# Redesigning an antibody against an AbiEi family antitoxin

The binder covered a mostly helical surface of a bacterial protein containing a type IV toxin-antitoxin AbiEi family antitoxin domain. This surface mixed hydrophobic and aromatic side chains with charges of both signs.

Target sequence: MNFYGIEEHQIEGVTVRVYCLAKTIADCFKFRNKIGLDVAIEALRDCWREQRCTMDEIWHYAKICRVQNVIRPYLESLE

Starting antibody Fv: VH: EVQLVESGGGLVKPGGSLKLSCAASGFTFSRYAMSWVRQTPEKRLELVAHIEDDGSEKYYPDTVKGRFTISRDNAKNTLYLQMSSLKSEDTAMYYCTRTGLRGRSLAYWGQGTTLTVSS VL: DIVMTQSHKFMSTSVGDRVSITCKASQDIIFYLAWYQQRPGQSPKLLIYSDDERHTGVPDRFTGSGSGTDFTFTISSVQAEDLAVYYCQQSYSLPWTFGGGTKLEIK

Predicted starting complex, target first:
Amino acid sequence: MNFYGIEEHQIEGVTVRVYCLAKTIADCFKFRNKIGLDVAIEALRDCWREQRCTMDEIWHYAKICRVQNVIRPYLESLE
Amino acid sequence: EVQLVESGGGLVKPGGSLKLSCAASGFTFSRYAMSWVRQTPEKRLELVAHIEDDGSEKYYPDTVKGRFTISRDNAKNTLYLQMSSLKSEDTAMYYCTRTGLRGRSLAYWGQGTTLTVSS
Amino acid sequence: DIVMTQSHKFMSTSVGDRVSITCKASQDIIFYLAWYQQRPGQSPKLLIYSDDERHTGVPDRFTGSGSGTDFTFTISSVQAEDLAVYYCQQSYSLPWTFGGGTKLEIK
């Protein structure tokens, strides 16, 4: 719903905000030096295999986070 | 290599019907959203139909809604556009396009097939 | 619908010149602007996506710049084969819409 990685859900009249998977994957690449590039790559590959979010959503958040050049070769390898 | 080949264009009278096909090859068809884009004689480009990779969602602009139906057969790597109640303003070159995985860009276009609607 | 406006329908230039084509969106389109080239008798060809990303195989002389609502497509040193119509296009929201095109003529 929200391109900034937050999905809003209504549960019994209370708005609940949930971090979307595409934003999480972009964040993995943003913080790759702390968590490991191999962890970020595996998260991307898992999302692709399971079709849990679109690659365009991941690309969009990567542009926002300024990691588009880091993630690009791995997105291209899936294409 | 990615290839998109349209067919089925022709000359049709107003009120008539025609079905366009687009044969796709060189990529995993079922992983990509697809679109039909037309170019009018005045050279304007217009999206006329969009379909998600699994066929679950379809979009039509108001100018063609109710008259055009986009569909796909992922087993045959083929995209379709069924057109009915055709009007002279539907006269155009019709392109098959593949929606890219980055930026929803239209990176691949077929050569186009011409529809002429004339009395 | 988001309206894409290319204010110049025609532009004339010479080989070796720098030329810029502008495009304005009626609202923010946040990284969803593309530029296409259509040479005479050919299908449109993607040159730039996501505002400023060059598509694979596109020569370095083609660049995109701008953001939000105001976009510029630049050819740094025009070549004879750049005779074409250039279209901007937004893919932020359906229906995706195109600018009216700018025809580049080379003298």

All structures and binding outcomes came from computer prediction, and none was measured. Antibody residues are marked VH or VL and numbered sequentially along each chain; unmarked residues belong to the target. Each step was compared with the parent, the best design up to that point.

## Step 1

The predicted effect of changing VL Ile30 to Leu, VL Glu53 to Gly and VL Tyr92 to Asn was much weaker binding. No reliable pose emerged. In the parent, VL Glu53 lay against Trp59 and formed salt bridges with Lys63 and Arg72, which glycine could not do. VL Tyr92 rested on Phe3, while VL Ile30 only grazed the target.

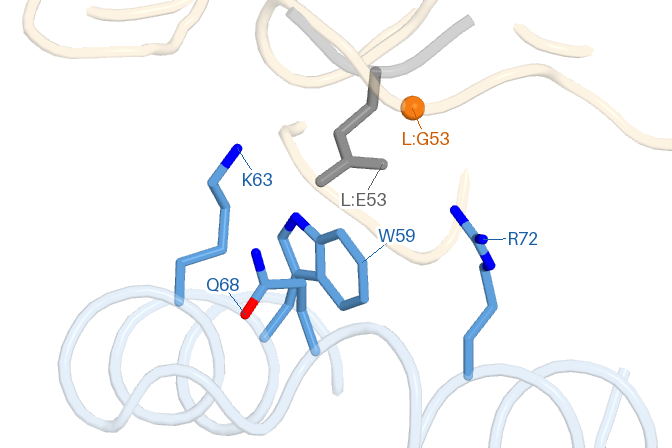
VL Glu53 to Gly near Trp59, Lys63 and Arg72, with the old side chain gray, the new residue orange and the target blue. Here and below, any dashes link polar atoms that lie close in one sampled model; the discussion ignores those that don't recur across predictions.

## Step 2

Our model estimated that VL Ser50 to Gly, VL Asp52 to Gln and VL Glu53 to Asp greatly diminished binding. The pose became uncertain. All three CDR-L2 residues had engaged Lys63, and VL Ser50 had also hydrogen-bonded to Trp59. Removing a hydroxyl, neutralizing one acid and shortening another may have undone this network.

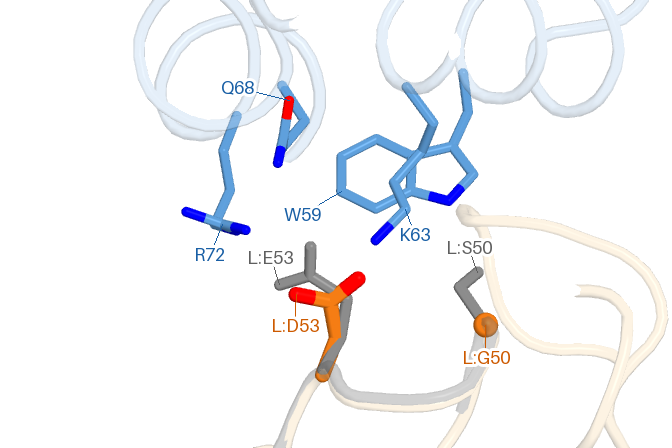
VL Glu53 to Asp and VL Ser50 to Gly, overlaid on the parent pose near Trp59, Lys63 and Arg72.

## Step 3

VH Arg31 to Asn with VH Arg102 to Met was predicted to make a far looser binder. VH Arg31 had hydrogen-bonded to the Trp48 backbone, and VH Arg102 had paired with Glu76 and Glu79. Both positive charges were removed, and without a dependable pose neither change could be singled out.

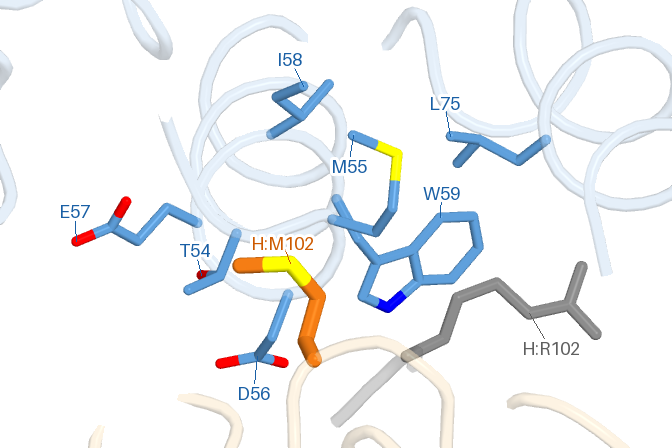
VH Arg102 to Met, overlaid on the parent pose near Met55, Trp59 and Leu75.

## Step 4

The predicted effect of VH Leu101 to Trp and VL Tyr49 to Ile was a sharp drop in binding. The model found no convincing placement. Tryptophan may have crowded the leucine's site against Trp48, Met55 and Glu79, or isoleucine may have poorly replaced the framework ring lying on Trp59.

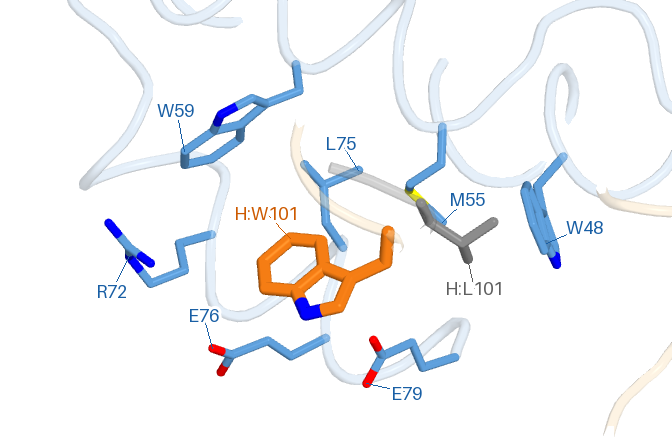
VH Leu101 to Trp near Trp48, Met55 and Glu79.

## Step 5

By our estimate, VH Arg31 to Gln and VL Tyr32 to Phe severely reduced binding. The pose was again unresolved. Phenylalanine retained the ring that had met Asp56 and His60, but lacked the hydroxyl for a hydrogen bond to Asp56. Glutamine may also have been too short to reach Trp48.

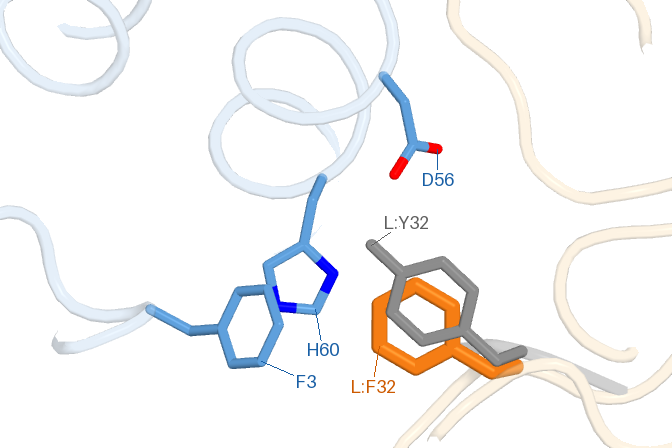
VL Tyr32 to Phe, overlaid on the parent pose near Phe3, Asp56 and His60.

## Step 6

VH Arg31 to Lys, VH Arg102 to Lys and VH Gly103 to Arg were expected to loosen binding greatly. No credible complex formed. The lysines preserved charge but not arginine's hydrogen-bonding geometry. The backbone of VH Gly103 had bonded to Asp56, perhaps leaving little room for a long side chain.

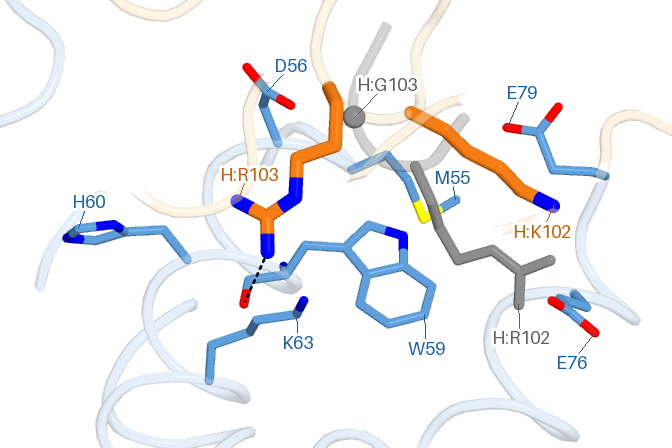
VH Arg102 to Lys and VH Gly103 to Arg near Asp56, Trp59, Glu76 and Glu79.

## Step 7

The result of VH Leu101 to Phe with VL Tyr49 to Arg was predicted to be much weaker binding. With no trustworthy pose, the cause remained open. Phenylalanine added bulk beside Met55, while arginine replaced the ring on Trp59 with a positive charge on a face already bearing Lys63 and Arg72.

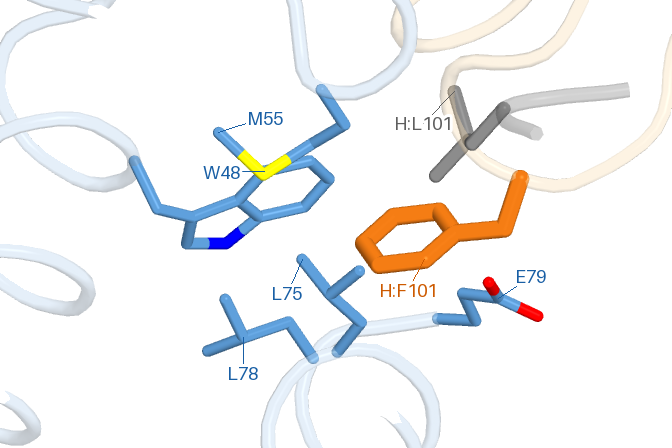
VH Leu101 to Phe, overlaid on the parent pose near Trp48, Met55 and Glu79.

## Step 8

Our model estimated that VH Glu52 to Lys and VH Arg102 to Leu boosted binding. VH Arg102 had formed salt bridges but also sat near the like-charged Arg72. Leucine removed that repulsion and nestled against Met55, Trp59 and Leu75. VH Lys52 reached Phe3, where the glutamate had made no lasting contact, so either change could have helped.

The pose shifted: VH Leu101 and VH Gly103 lost their backbone bonds to Asp56, and VL Tyr32 moved its hydrogen bond to His60. This design became the parent.

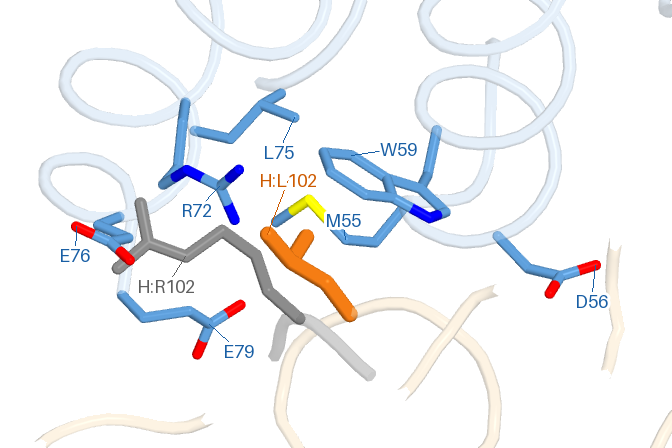
VH Arg102 to Leu near Met55, Trp59, Arg72 and Leu75.

## Step 9

VH Lys58 to Ala, VL Ile30 to Arg and VL Tyr32 to Met were predicted to produce a much looser binder. The pose was indeterminate. The first two residues had only brushed the target, whereas VL Tyr32 had packed against and hydrogen-bonded to His60, making its loss a plausible cause.

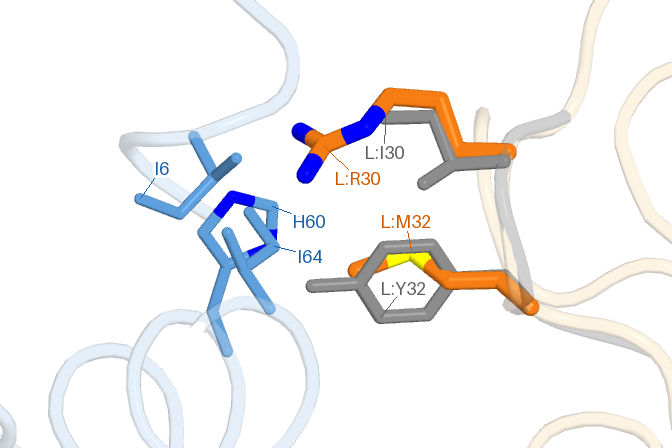
VL Tyr32 to Met and VL Ile30 to Arg, overlaid on the parent pose near His60 and Ile64.

## Step 10

The effect of VH Tyr59 to Asp, VL Tyr49 to Trp and VL Tyr92 to Leu was predicted to be weaker binding. VL Trp49 still covered Trp59 but lacked the tyrosine's hydrogen bond to Arg72. VH Asp59 gave up packing on Phe3, and VL Leu92 lost a glancing contact with Glu7. A new backbone bond from VL Arg54 to Arg72 apparently did not compensate.

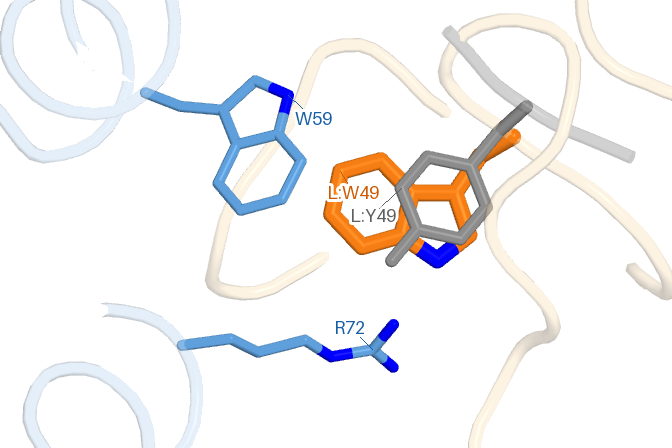
VL Tyr49 to Trp near Trp59 and Arg72.

## Step 11

The model predicted that VH Arg31 to Asn and VL Tyr92 to Gln sharply diminished binding. It could not place the antibody with confidence. In the parent these residues had merely skimmed Glu79 and Glu7, respectively, so the contacts did not explain the result.

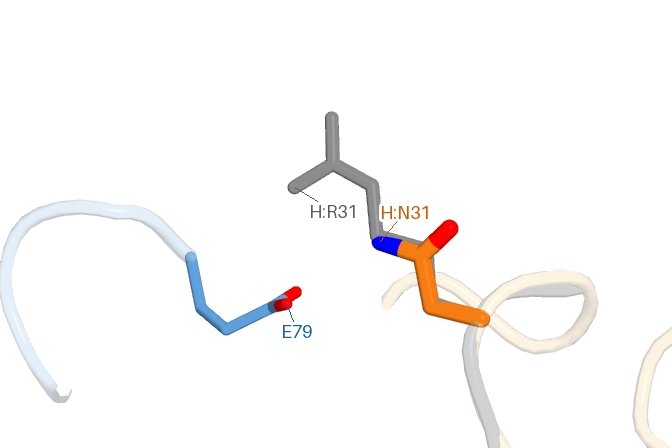
VH Arg31 to Asn, overlaid on the parent pose near Glu79.

## Step 12

VH Asp53 to His with VH Leu101 to Phe was expected to make a tighter binder. The leucine had lain against Glu76 and Glu79; the larger ring reached the hydrophobic Met55 and Leu78 as well as Glu79. VH Tyr32 gained a hydrogen bond to Glu79. Neither residue at VH position 53 held a steady contact, so improved packing was the more visible explanation.

The same phenylalanine had featured in step 7, but with a different partner change and parent. Both changes of the present step were carried forward.

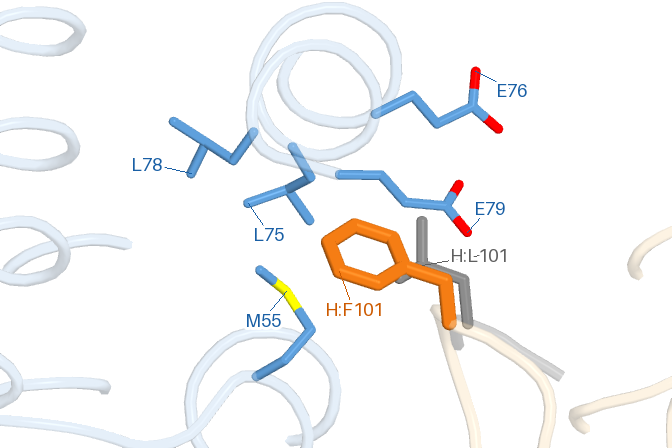
VH Leu101 to Phe near Met55, Leu78 and Glu79.

## Step 13

The computed effect of VH Thr99 to Ile, VL Glu53 to Val and VL Ser91 to Asp was stronger binding. VL Val53 stayed on Trp59 but surrendered the salt bridges to Lys63 and Arg72. The other two positions made no persistent target contact before or after.

VH Phe101 and VH Leu102 both gained packing on Glu76, and the leucine also met Arg72, although VL Ser50 stopped packing on Trp59. Better seating of CDR-H3 may have outweighed the losses. This variant became the parent.

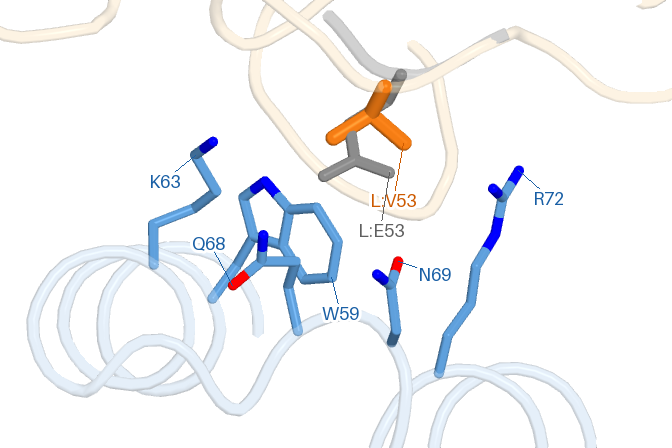
VL Glu53 to Val near Trp59, Lys63 and Arg72.

## Step 14

Our model estimated that VH Gly103 to Ser and VL Ser50 to Glu greatly weakened binding. VL Glu50 formed a salt bridge with Lys63 but lost the serine's hydrogen bonds to Trp59 and Lys63. VH Ser103 brushed Asp56, where glycine had brushed Trp59. The pose moved, bringing CDR-H1 onto Trp48 and Gln51 but pulling VH Phe101 off Glu76 and Leu78, apparently a poor exchange.

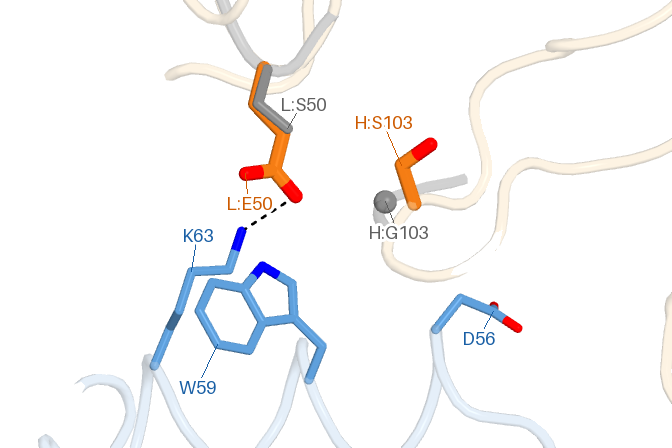
VL Ser50 to Glu and VH Gly103 to Ser near Asp56, Trp59 and Lys63, with the parent overlaid on the new pose.

## Step 15

VH Tyr32 to Phe and VL Arg54 to Pro left predicted binding neither tighter nor looser. VH Phe32 lost the hydrogen bond to Glu79, suggesting that this bond mattered little. VL Pro54 preserved the bond to Arg72, which came from the backbone. The parent was retained.

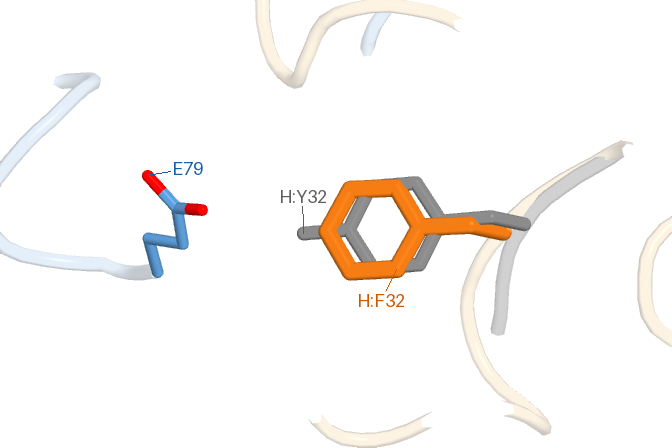
VH Tyr32 to Phe near Glu79.

## Step 16

The predicted effect of VL Tyr32 to Ile and VL Tyr49 to Val was far weaker binding. The tyrosines had packed on His60 and Trp59 and hydrogen-bonded to His60 and Arg72; their smaller replacements did neither. The antibody shifted, gaining contacts with Tyr4 and Thr54 while VH Phe101 and VH Leu102 left Glu76. The rings may therefore have helped hold the whole pose.

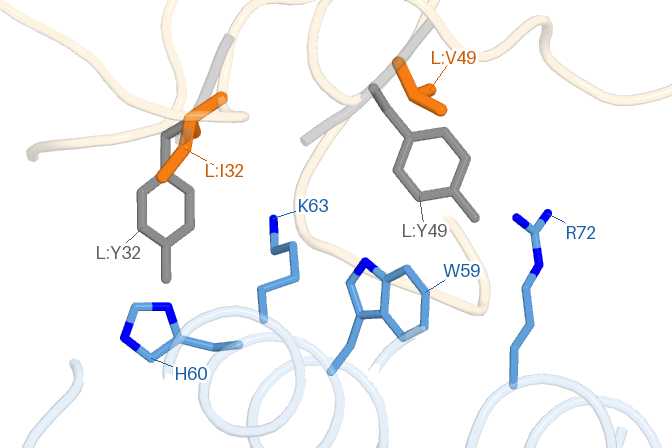
VL Tyr32 to Ile and VL Tyr49 to Val near Trp59, His60 and Arg72.

## Step 17

By our estimate, VH Arg31 to Met and VL Val53 to Met hardly altered binding. VH position 31 had no stable contact either way. VL Met53 extended beyond Trp59 to Gln68 and Arg72, but the extra contact brought no evident benefit, and the parent stood.

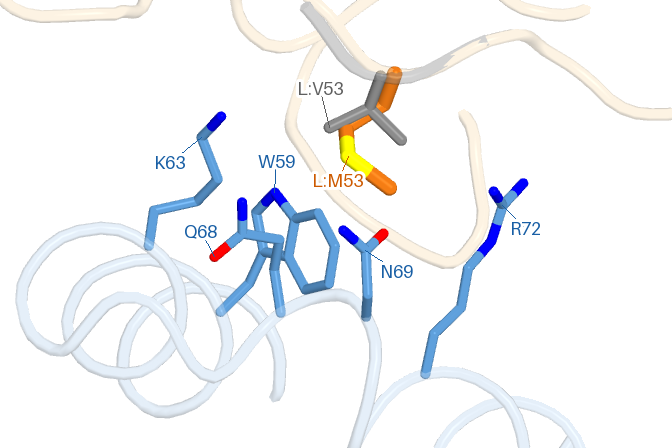
VL Val53 to Met near Trp59, Gln68 and Arg72.

## What the predictions favored

The best design came from step 13 and combined the changes of steps 8, 12 and 13. It had a confidently modelled interface and was predicted to bind far better than the starting antibody.

Final Fv: VH: EVQLVESGGGLVKPGGSLKLSCAASGFTFSRYAMSWVRQTPEKRLELVAHIKHDGSEKYYPDTVKGRFTISRDNAKNTLYLQMSSLKSEDTAMYYCTRIGFLGRSLAYWGQGTTLTVSS VL: DIVMTQSHKFMSTSVGDRVSITCKASQDIIFYLAWYQQRPGQSPKLLIYSDDVRHTGVPDRFTGSGSGTDFTFTISSVQAEDLAVYYCQQDYSLPWTFGGGTKLEIK

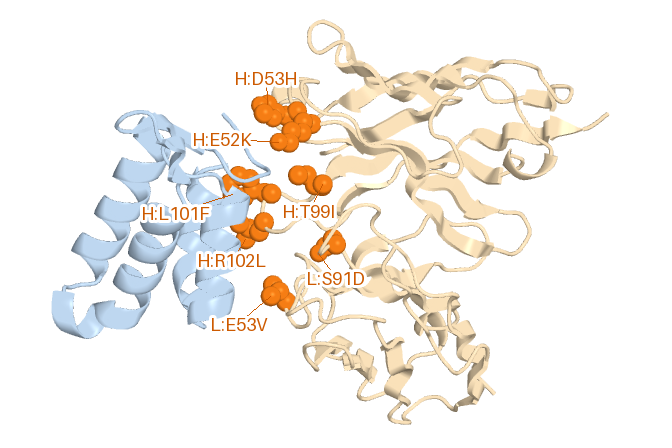
The final complex, with the target pale blue, the binder pale orange and side chains differing from the start shown as orange spheres.

The predictions favored a hydrophobic CDR-H3 tip, with VH Phe101 and VH Leu102 together covering Met55, Trp59, Leu75 and Leu78. Beside them, VH Arg104 supplied a positive charge for Asp56, though it was never varied.

On the light chain, they favored rings able to hydrogen-bond: VL Tyr32 at His60, and VL Tyr49 at Trp59 and Arg72. The small, polar VL Ser50 bonded to Trp59 and Lys63, while VL Asp52 paired with Lys63 and the untested VL Phe31 covered His60, Lys63 and Ile64. Valine or methionine sufficed at VL position 53.

The predictions argued against replacing VL Tyr32, VL Tyr49 or VL Ser50, or enlarging VH Gly103. Every variant that did so fared worse, although each carried other changes too. Overall, the modelled surface rewarded close hydrophobic packing framed by well-placed hydrogen bonds more than it rewarded keeping every salt bridge.